# Designing a nanobody against a Massilia head-tail adaptor protein

The target is a head-tail adaptor protein from Massilia, possibly one domain of it.

Target sequence: MMNDRITLQRREAGEDRIGQPTQTWVDLAAVWAHVKFQTGAEAIRANAETSVVKASIRIRARQDVDAGMRAKFKTWLFEIKAPPLPDDRDPRFMFLVCEAVK

Starting nanobody, numbered sequentially rather than by an antibody scheme: QVQLVESGGGLVQAGGSLRLSCAASGNLFRLKVLGWYRQTPGSQRELVATINVGRRSPAGNTNYVDSVKGRFTISGDNAKNTVYLQMSSLKPEDTAVYYCNLLDFDSDSFGWGAYWGQGTQVTVSS

The predicted pose of the binder on its target:
Amino acid sequence: MMNDRITLQRREAGEDRIGQPTQTWVDLAAVWAHVKFQTGAEAIRANAETSVVKASIRIRARQDVDAGMRAKFKTWLFEIKAPPLPDDRDPRFMFLVCEAVK
Amino acid sequence: QVQLVESGGGLVQAGGSLRLSCAASGNLFRLKVLGWYRQTPGSQRELVATINVGRRSPAGNTNYVDSVKGRFTISGDNAKNTVYLQMSSLKPEDTAVYYCNLLDFDSDSFGWGAYWGQGTQVTVSS
Repeated sequence: MMNDRITLQRREAGEDRIGQPTQTWVDLAAVWAHVKFQTGAEAIRANAETSVVKASIRIRARQDVDAGMRAKFKTWLFEIKAPPLPDDRDPRFMFLVCEAVK
Repeated sequence: QVQLVESGGGLVQAGGSLRLSCAASGNLFRLKVLGWYRQTPGSQRELVATINVGRRSPAGNTNYVDSVKGRFTISGDNAKNTVYLQMSSLKPEDTAVYYCNLLDFDSDSFGWGAYWGQGTQVTVSS
């Protein structure tokens, strides 16, 4: 079920008024998704730290998403931690593995 | 639980070749990203190459850092849960500890975890 709305963001390089390099986040796309937060049991099985909020996000497959990009969902801001994983049961979709940014 | 075993490191002359292997064992899910990272003392661990490994796609999608493109090749054997890094035209600046990394994803529960090997030393002499 893809009932969640997320905004994908990418980093864009630039300069401020005095010529110093900057990095800004720009919206790439708003897409439908299935957002699922990782539970404590799944975190323990994965040997992950339970203090970090993790999620996986299923979206329709696209080629312009990569590790280091972000996904906004409600008040959450997630960093995409790995290259997208094609869903091998249904190649029209892919998964984003994410950690919340503070 | 999940274990990663690296092998194939060692000492090699500049211009030479090495093949690293990383075998993953334990209760693994169907979708995996396997990769190699490297680290020199005093530096951050650097991505070298990754490969997406699914049950239907043994070739998978690969990614390389620019400094190794054309010299290193990552490949996988999904049946053995093993990833290889073929390194050729080695340079002294390739000297580092090489770490295997596994991202293991369960498409049914959406759970995921990340695992690291203990590393294997690669030393390239001039």

All structures and outcomes here are a model's predictions, not laboratory measurements.

## 1. Trp112Gln

Q: The starting nanobody is the first template. What does Trp112Gln, in its CDR3, do?

A: The mutant ranks far worse, so the template stays. Trp112 lies against the target's Lys54, Lys81, Val97, Cys98 and Glu99 and hydrogen-bonds to the Ala55 backbone. With glutamine, no reliable binding pose emerges. The broad indole ring probably provides an anchor that a slim, polar side chain cannot.

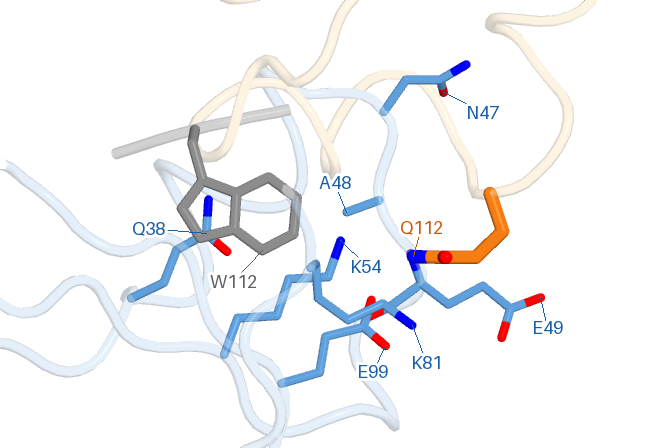
Trp112Gln laid onto the template's pose near target Gln38, Lys54, Lys81 and Glu99, with the old side chain gray, the new one orange and target residues blue. Throughout, dashed lines are the polar contacts of just the one model drawn; the description keeps to bonds found in a majority of the models.

## 2. Leu103Ile

Q: How does the nanobody fare with Leu103Ile in CDR3?

A: It ranks better and becomes the template. Leucine touches the target's Leu85 and Val97, while isoleucine keeps Val97 and trades Leu85 for Ala82. The binder's Phe105 also leaves Leu85. Branching nearer the backbone may suit this nonpolar patch, though the contacts show no obvious gain.

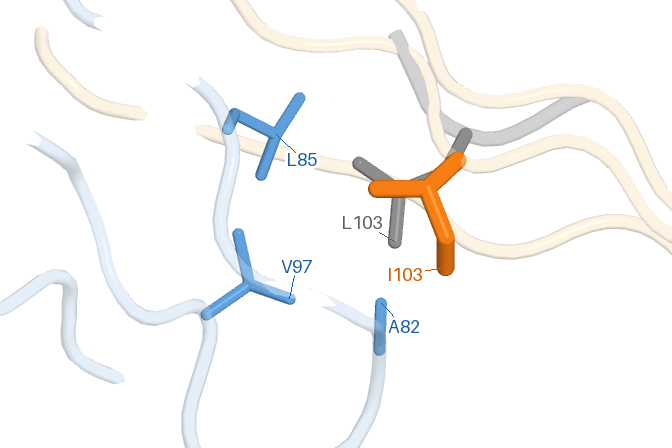
Leu103Ile with target Ala82, Leu85 and Val97.

## 3. Phe105Tyr and Phe110Lys

Q: What follows from making Phe105Tyr and Phe110Lys together in CDR3?

A: A far weaker binder is expected, and the template is kept. Phe105 rests on the target's Ser56, Phe95 and Val97, and Phe110 on His34, Lys36 and Phe95. The mutant cannot be placed with confidence. A hydroxyl in a nonpolar patch could be responsible, as could a positive charge beside target Lys36.

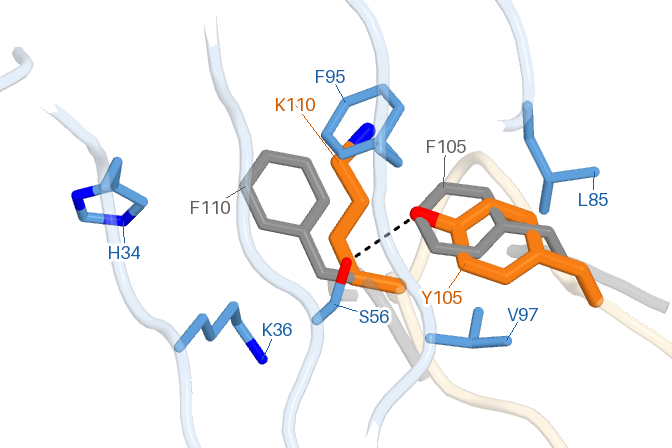
Phe105Tyr and Phe110Lys with target His34, Lys36, Phe95 and Val97.

## 4. Lys32Leu and Phe105Val

Q: Where does the binder rank with Lys32Leu in CDR1 and Phe105Val in CDR3?

A: Far worse than the template, which remains. Lys32 only grazes target Leu85, whereas Phe105 covers Ser56, Phe95 and Val97. The mutant's pose is uncertain. Valine may be too short to fill the ring's space, but the accompanying replacement could also contribute.

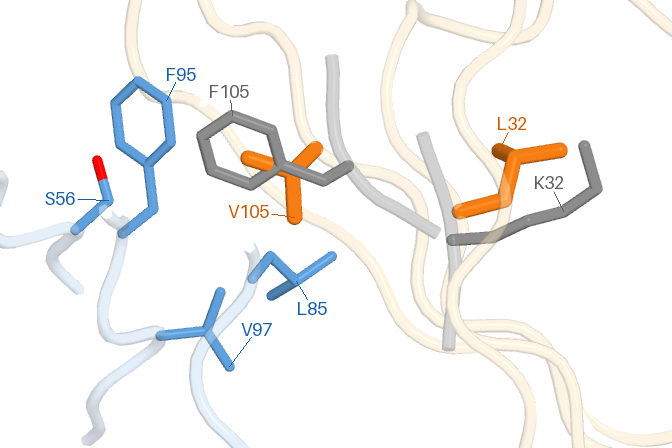
Lys32Leu and Phe105Val with target Ser56, Leu85, Phe95 and Val97.

## 5. Asn52Val and Gly113Lys

Q: What is the effect of Asn52Val in CDR2 with Gly113Lys in CDR3?

A: The pair is expected to strengthen binding, and both replacements enter the template. Asn52 hydrogen-bonds to the backbone of target Pro84; valine instead brushes the loop from Pro83 to Pro86. Lys113, like glycine, scarcely reaches target Lys54, and the binder's Phe105 regains Leu85. A small nonpolar group plausibly suits the proline-rich loop, although neither replacement can be credited alone.

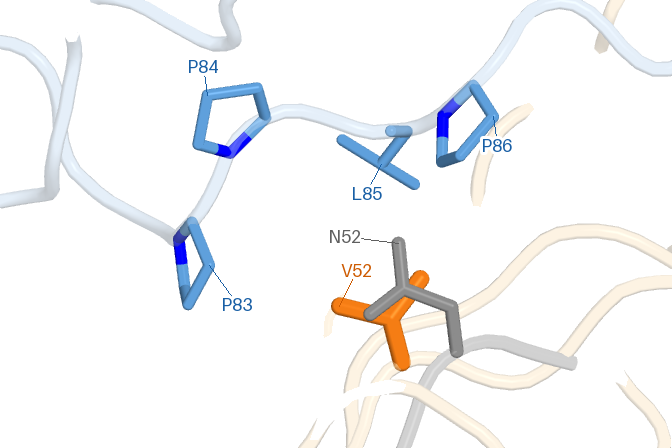
Asn52Val with target Pro83, Pro84, Leu85 and Pro86.

## 6. Lys32Gly and Trp112Phe

Q: How do Lys32Gly in CDR1 and Trp112Phe in CDR3 compare with the template?

A: They rank worse and are dropped. Position 32 stays in faint contact with target Leu85. Phe112 keeps Lys54 and Val97 and settles against Gln38, Ala55 and Ser56, but loses tryptophan's reach to Lys81, Cys98 and Glu99. Its smaller ring also lacks an NH to bond with the Ala55 backbone, which may explain part of the decline.

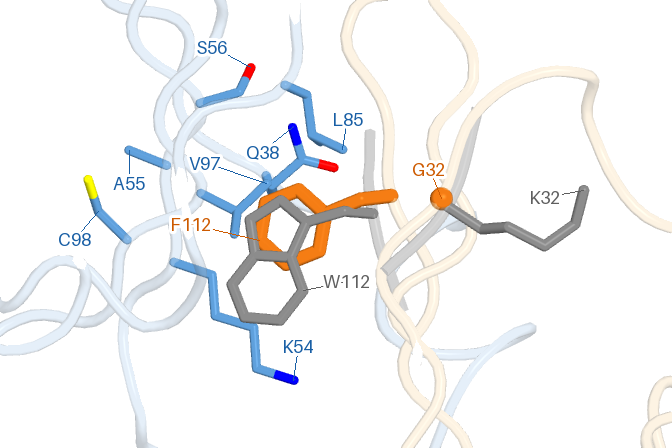
Lys32Gly and Trp112Phe with target Gln38, Lys54, Ala55, Leu85 and Val97.

## 7. Val52Asp

Q: What happens with Val52Asp in the binder's CDR2?

A: Predicted binding is far weaker, so valine stays. Val52 sits lightly against the target's Pro83 to Pro86, while the aspartate mutant finds no dependable pose. This stretch offers nonpolar side chains and backbone carbonyls, probably poor company for a negative charge.

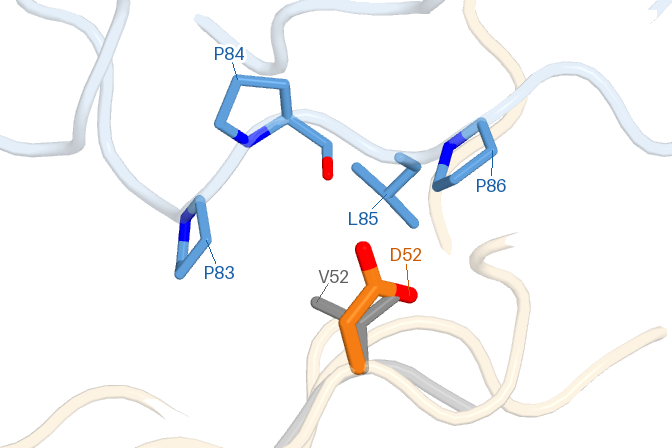
Val52Asp laid onto the template's pose beside target Pro83, Pro84, Leu85 and Pro86.

## 8. Phe110Trp

Q: How does Phe110Trp in CDR3 change the ranking?

A: The mutant ranks better and takes over as template. Trp110 preserves phenylalanine's contacts with the target's His34, Lys36, Arg58 and Phe95, along with its backbone hydrogen bond to Ser56. It now leans on Ser56 as well. The larger ring likely covers these strands more fully, and aromatic faces pair well with lysine and arginine.

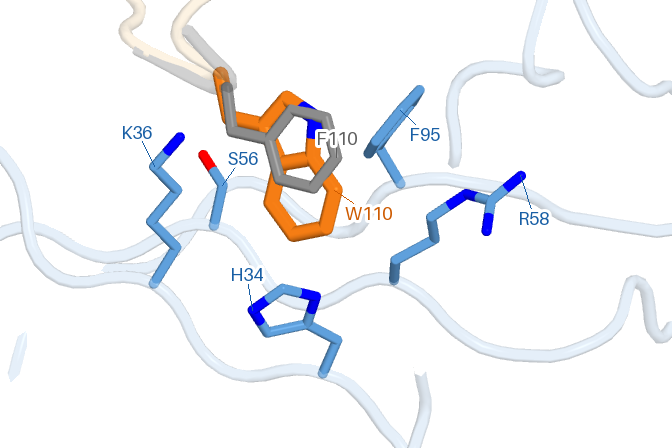
Phe110Trp with target His34, Lys36, Ser56, Arg58 and Phe95.

## 9. Arg56Glu and Ser107Asn

Q: What comes of Arg56Glu in CDR2 together with Ser107Asn in CDR3?

A: A stronger binder is expected, and it becomes the template. Arg56 contacts target Asp88 and bonds to its backbone, whereas Glu56 just skims Pro91. Asn107 presses against target Arg89, which serine hardly reaches.

Elsewhere, the binder's Lys32 now lies along Leu85, hydrogen-bonds to the Pro86 backbone and forms a salt bridge with Asp88. The binder's Leu31 and Val33 leave Leu85, and Ile103 leaves Val97. The benefit may come from this rearrangement, but the two replacements' shares are unknown.

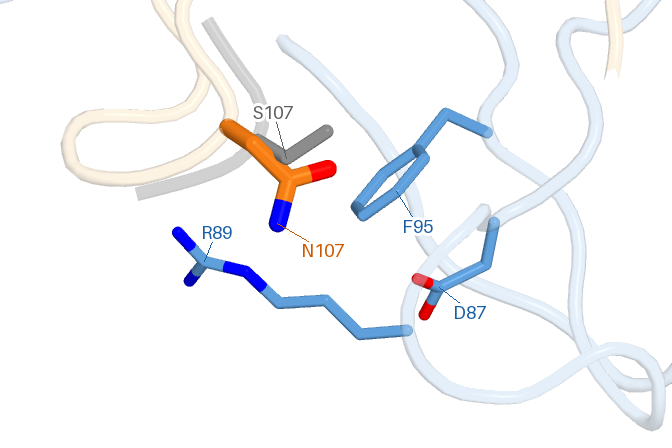
Ser107Asn with target Asp87, Arg89 and Phe95.

## 10. Thr50Ile

Q: Does Thr50Ile in CDR2 alter the outcome?

A: The ranking is about the same, and the template stands. Isoleucine makes firmer contact with target Pro83 than threonine does, but the binder's Arg55 loses its backbone hydrogen bond to Asp88. These changes may offset each other, or both may matter little.

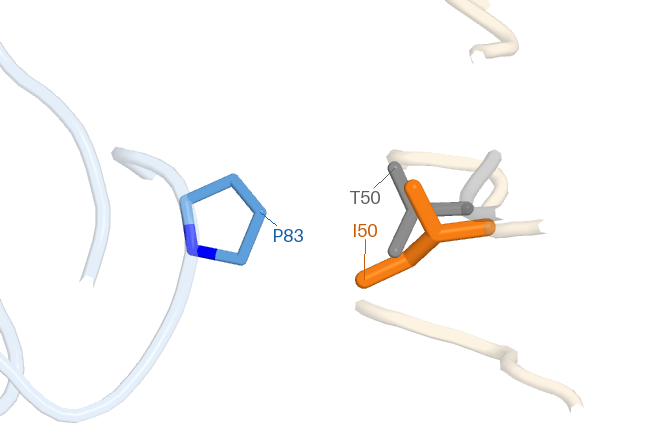
Thr50Ile with target Pro83.

## 11. Val33Pro and Thr50Leu

Q: How does the binder respond to Val33Pro in CDR1 and Thr50Leu in CDR2?

A: It ranks far worse, and neither replacement is kept. Pro33 extends valine's contact with target Pro83 to Ala82 and Leu85, and Leu50 meets Ala82 and Pro83, which threonine at most grazes. However, the pose shifts and the binder's Lys32 loses Leu85, Pro86 and Asp88. Proline's rigid backbone may disturb its neighbor, though leucine could also move the binder.

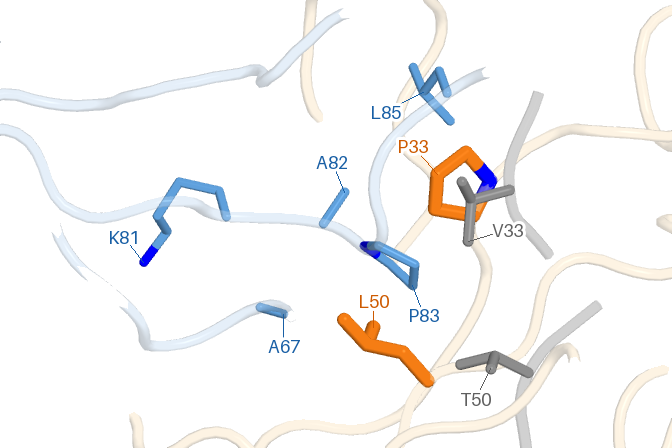
Val33Pro and Thr50Leu with target Ala82, Pro83 and Leu85.

## 12. Asp108Asn

Q: What does Asp108Asn in CDR3 do to predicted binding?

A: It is essentially unchanged, so aspartate stays. The salt bridge with target Arg89 becomes a hydrogen bond to the same residue. A neutral polar partner appears to serve about as well as a charged one here.

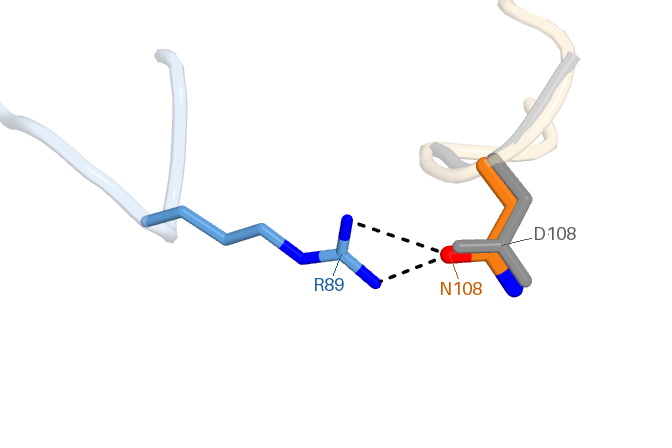
Asp108Asn with target Arg89.

## 13. Val52Trp and Lys113Phe

Q: How does a mutant with Val52Trp in CDR2 and Lys113Phe in CDR3 rank?

A: It ranks worse, leaving the template in place. Val52 fits against the target's Pro83 and Pro86; tryptophan exchanges Pro83 for Leu85. Position 113 remains only lightly engaged, near Lys54. The binder's Lys32 loses its hold on Leu85, Pro86 and Asp88, perhaps crowded out by the large ring, although the replacements are not tested separately.

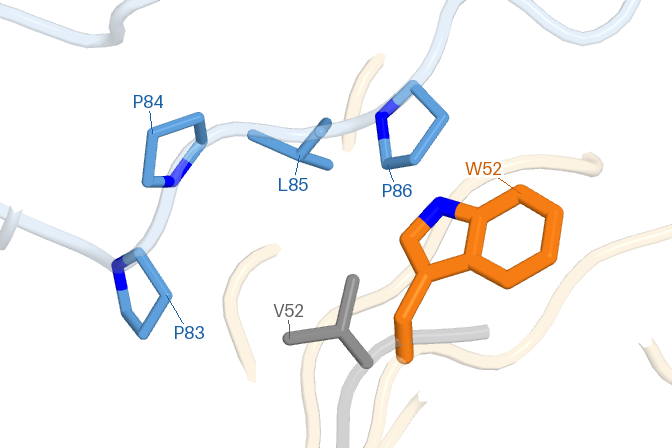
Val52Trp with target Pro83, Pro84, Leu85 and Pro86.

## 14. Gly54Trp and Trp112Tyr

Q: What results from Gly54Trp in CDR2 plus Trp112Tyr in CDR3?

A: This mutant is expected to bind more weakly and is set aside. Trp54 rests on the target's Pro86 and Asp88, which glycine merely approaches, while the binder's Lys32 loses both. Tyr112 retains Lys54, Val97 and a hydrogen bond to the Cys98 backbone, but gives up Lys81, Glu99 and Ala55. Either the added bulk or the smaller anchor could be costly.

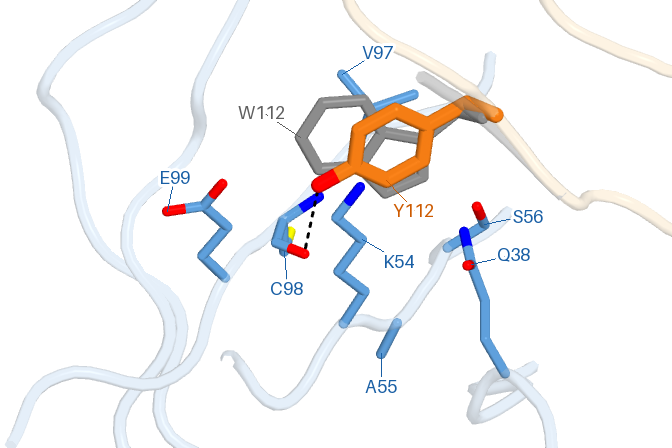
Trp112Tyr with target Lys54, Ala55, Val97, Cys98 and Glu99.

## 15. Trp112Gln and Lys113Leu

Q: What happens when Trp112Gln is paired with Lys113Leu in CDR3?

A: The result ranks worse than the template, which is retained. Gln112 touches the target's Lys54 and Val97 and hydrogen-bonds with Gln38, Ala55 and Ser56, but misses Lys81, Cys98 and Glu99. Position 113 trades a faint contact with Lys54 for faint ones with Glu42 and Arg45. The pose moves, and the binder's Lys32 again disengages. As with the first mutant, polar bonds seem a poor substitute for the indole's surface.

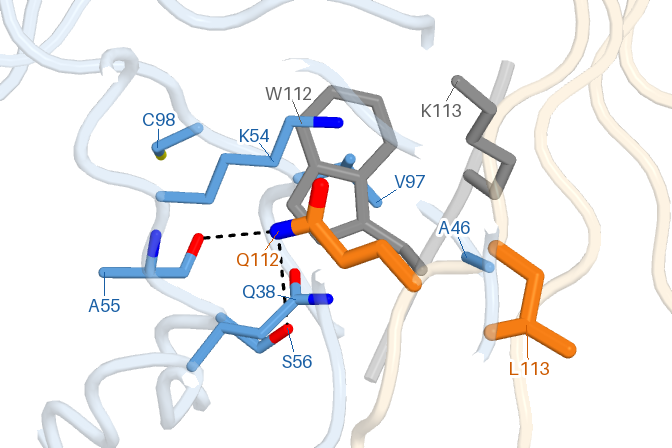
Trp112Gln and Lys113Leu with target Gln38, Lys54, Ala55, Ser56 and Val97.

## 16. Lys32Gly and Asp108Ser

Q: How do Lys32Gly in CDR1 and Asp108Ser in CDR3 fare?

A: Weaker binding is predicted, so the template carries on. Glycine barely reaches target Leu85 and cannot reproduce lysine's bonds to Pro86 and Asp88. The binder's Arg55 also leaves Asp88. Ser108 replaces the salt bridge to target Arg89 with a hydrogen bond. Since asparagine makes that same trade harmlessly, losing the lysine is the likelier cause.

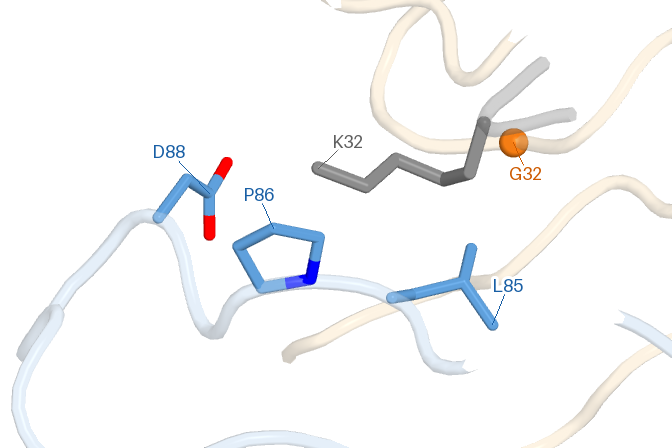
Lys32Gly with target Leu85, Pro86 and Asp88.

## 17. Thr50Lys and Gly54Asp

Q: What is the result of Thr50Lys and Gly54Asp, both in CDR2?

A: The mutant ranks about level with the template and is not adopted. Lys50 forms a salt bridge with target Asp66 and lies against Pro83, and Asp54 meets Pro86, where the original residues make only glancing contacts. The binder's Arg55 loses its backbone bond to Asp88. The new contacts may be too exposed to water to add much.

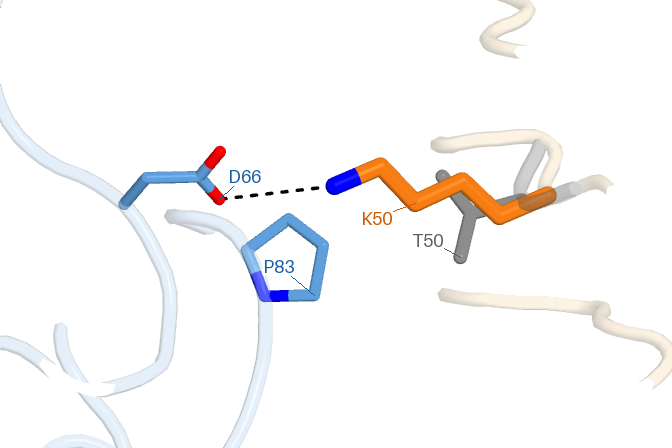
Thr50Lys with target Asp66 and Pro83.

## 18. Val52Leu and Phe105Tyr

Q: Where do Val52Leu in CDR2 and Phe105Tyr in CDR3 leave the binder?

A: It is expected to be a far weaker binder, and the template is unchanged. Leu52 keeps target Pro86 but loses Pro83. Tyr105 touches Leu85, Phe95 and Val97 just as phenylalanine does. The binder's Arg55 gains a salt bridge to Asp88, while Lys32 loses its contacts. A buried hydroxyl may be unfavorable, but the contacts alone do not explain so large a drop.

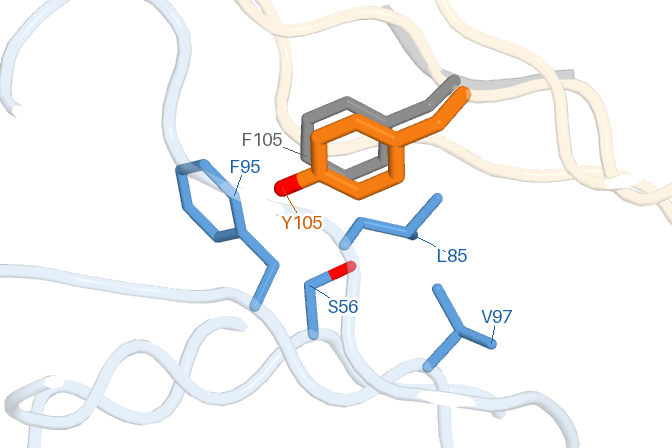
Phe105Tyr with target Ser56, Leu85, Phe95 and Val97.

## The resulting design

The best design is the template from mutant 9, carrying Asn52Val, Arg56Glu, Leu103Ile, Ser107Asn, Phe110Trp and Gly113Lys. It ranks far better than the starting nanobody, and its interface is predicted with confidence.

Final sequence: QVQLVESGGGLVQAGGSLRLSCAASGNLFRLKVLGWYRQTPGSQRELVATIVVGRESPAGNTNYVDSVKGRFTISGDNAKNTVYLQMSSLKPEDTAVYYCNLIDFDNDSWGWKAYWGQGTQVTVSS

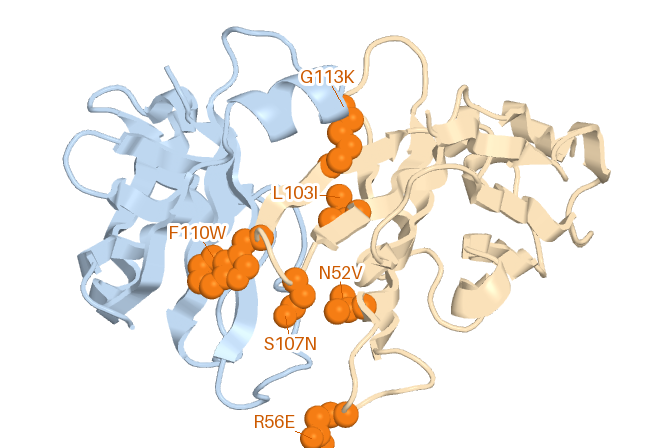
The whole final complex, with the target pale blue, the binder pale orange and side chains that differ from the start as orange spheres.

## What this target wants from a binder

On the target's strands, the predictions favor large aromatic side chains from CDR3. Trp112 spans Lys54, Lys81 and Val97 to Glu99 while bonding to the backbone, and every mutant that replaces it ranks worse. Tryptophan outranks phenylalanine at 110, against His34, Lys36, Ser56, Arg58 and Phe95. Phe105 suits the nonpolar patch of Leu85, Phe95 and Val97, although its alternatives are tested only in pairs.

Around the target's Ala82 to Pro86, compact branched residues are favored: the binder's Val33, Val52 and Ile103. Target Asp88 pairs with the binder's Arg30 and Lys32. Once Lys32 engages this loop, every mutant that loses its contacts ranks worse. Target Arg89 accepts aspartate or asparagine at binder position 108, with Asn107 alongside.

The predictions argue against shrinking the aromatic anchors or placing a negative charge at binder position 52. Less certainly, they disfavor larger side chains at 52, tyrosine at 105 and proline at 33. Extra contacts from positions 50 and 54 bring no predicted gain in the mutants tried.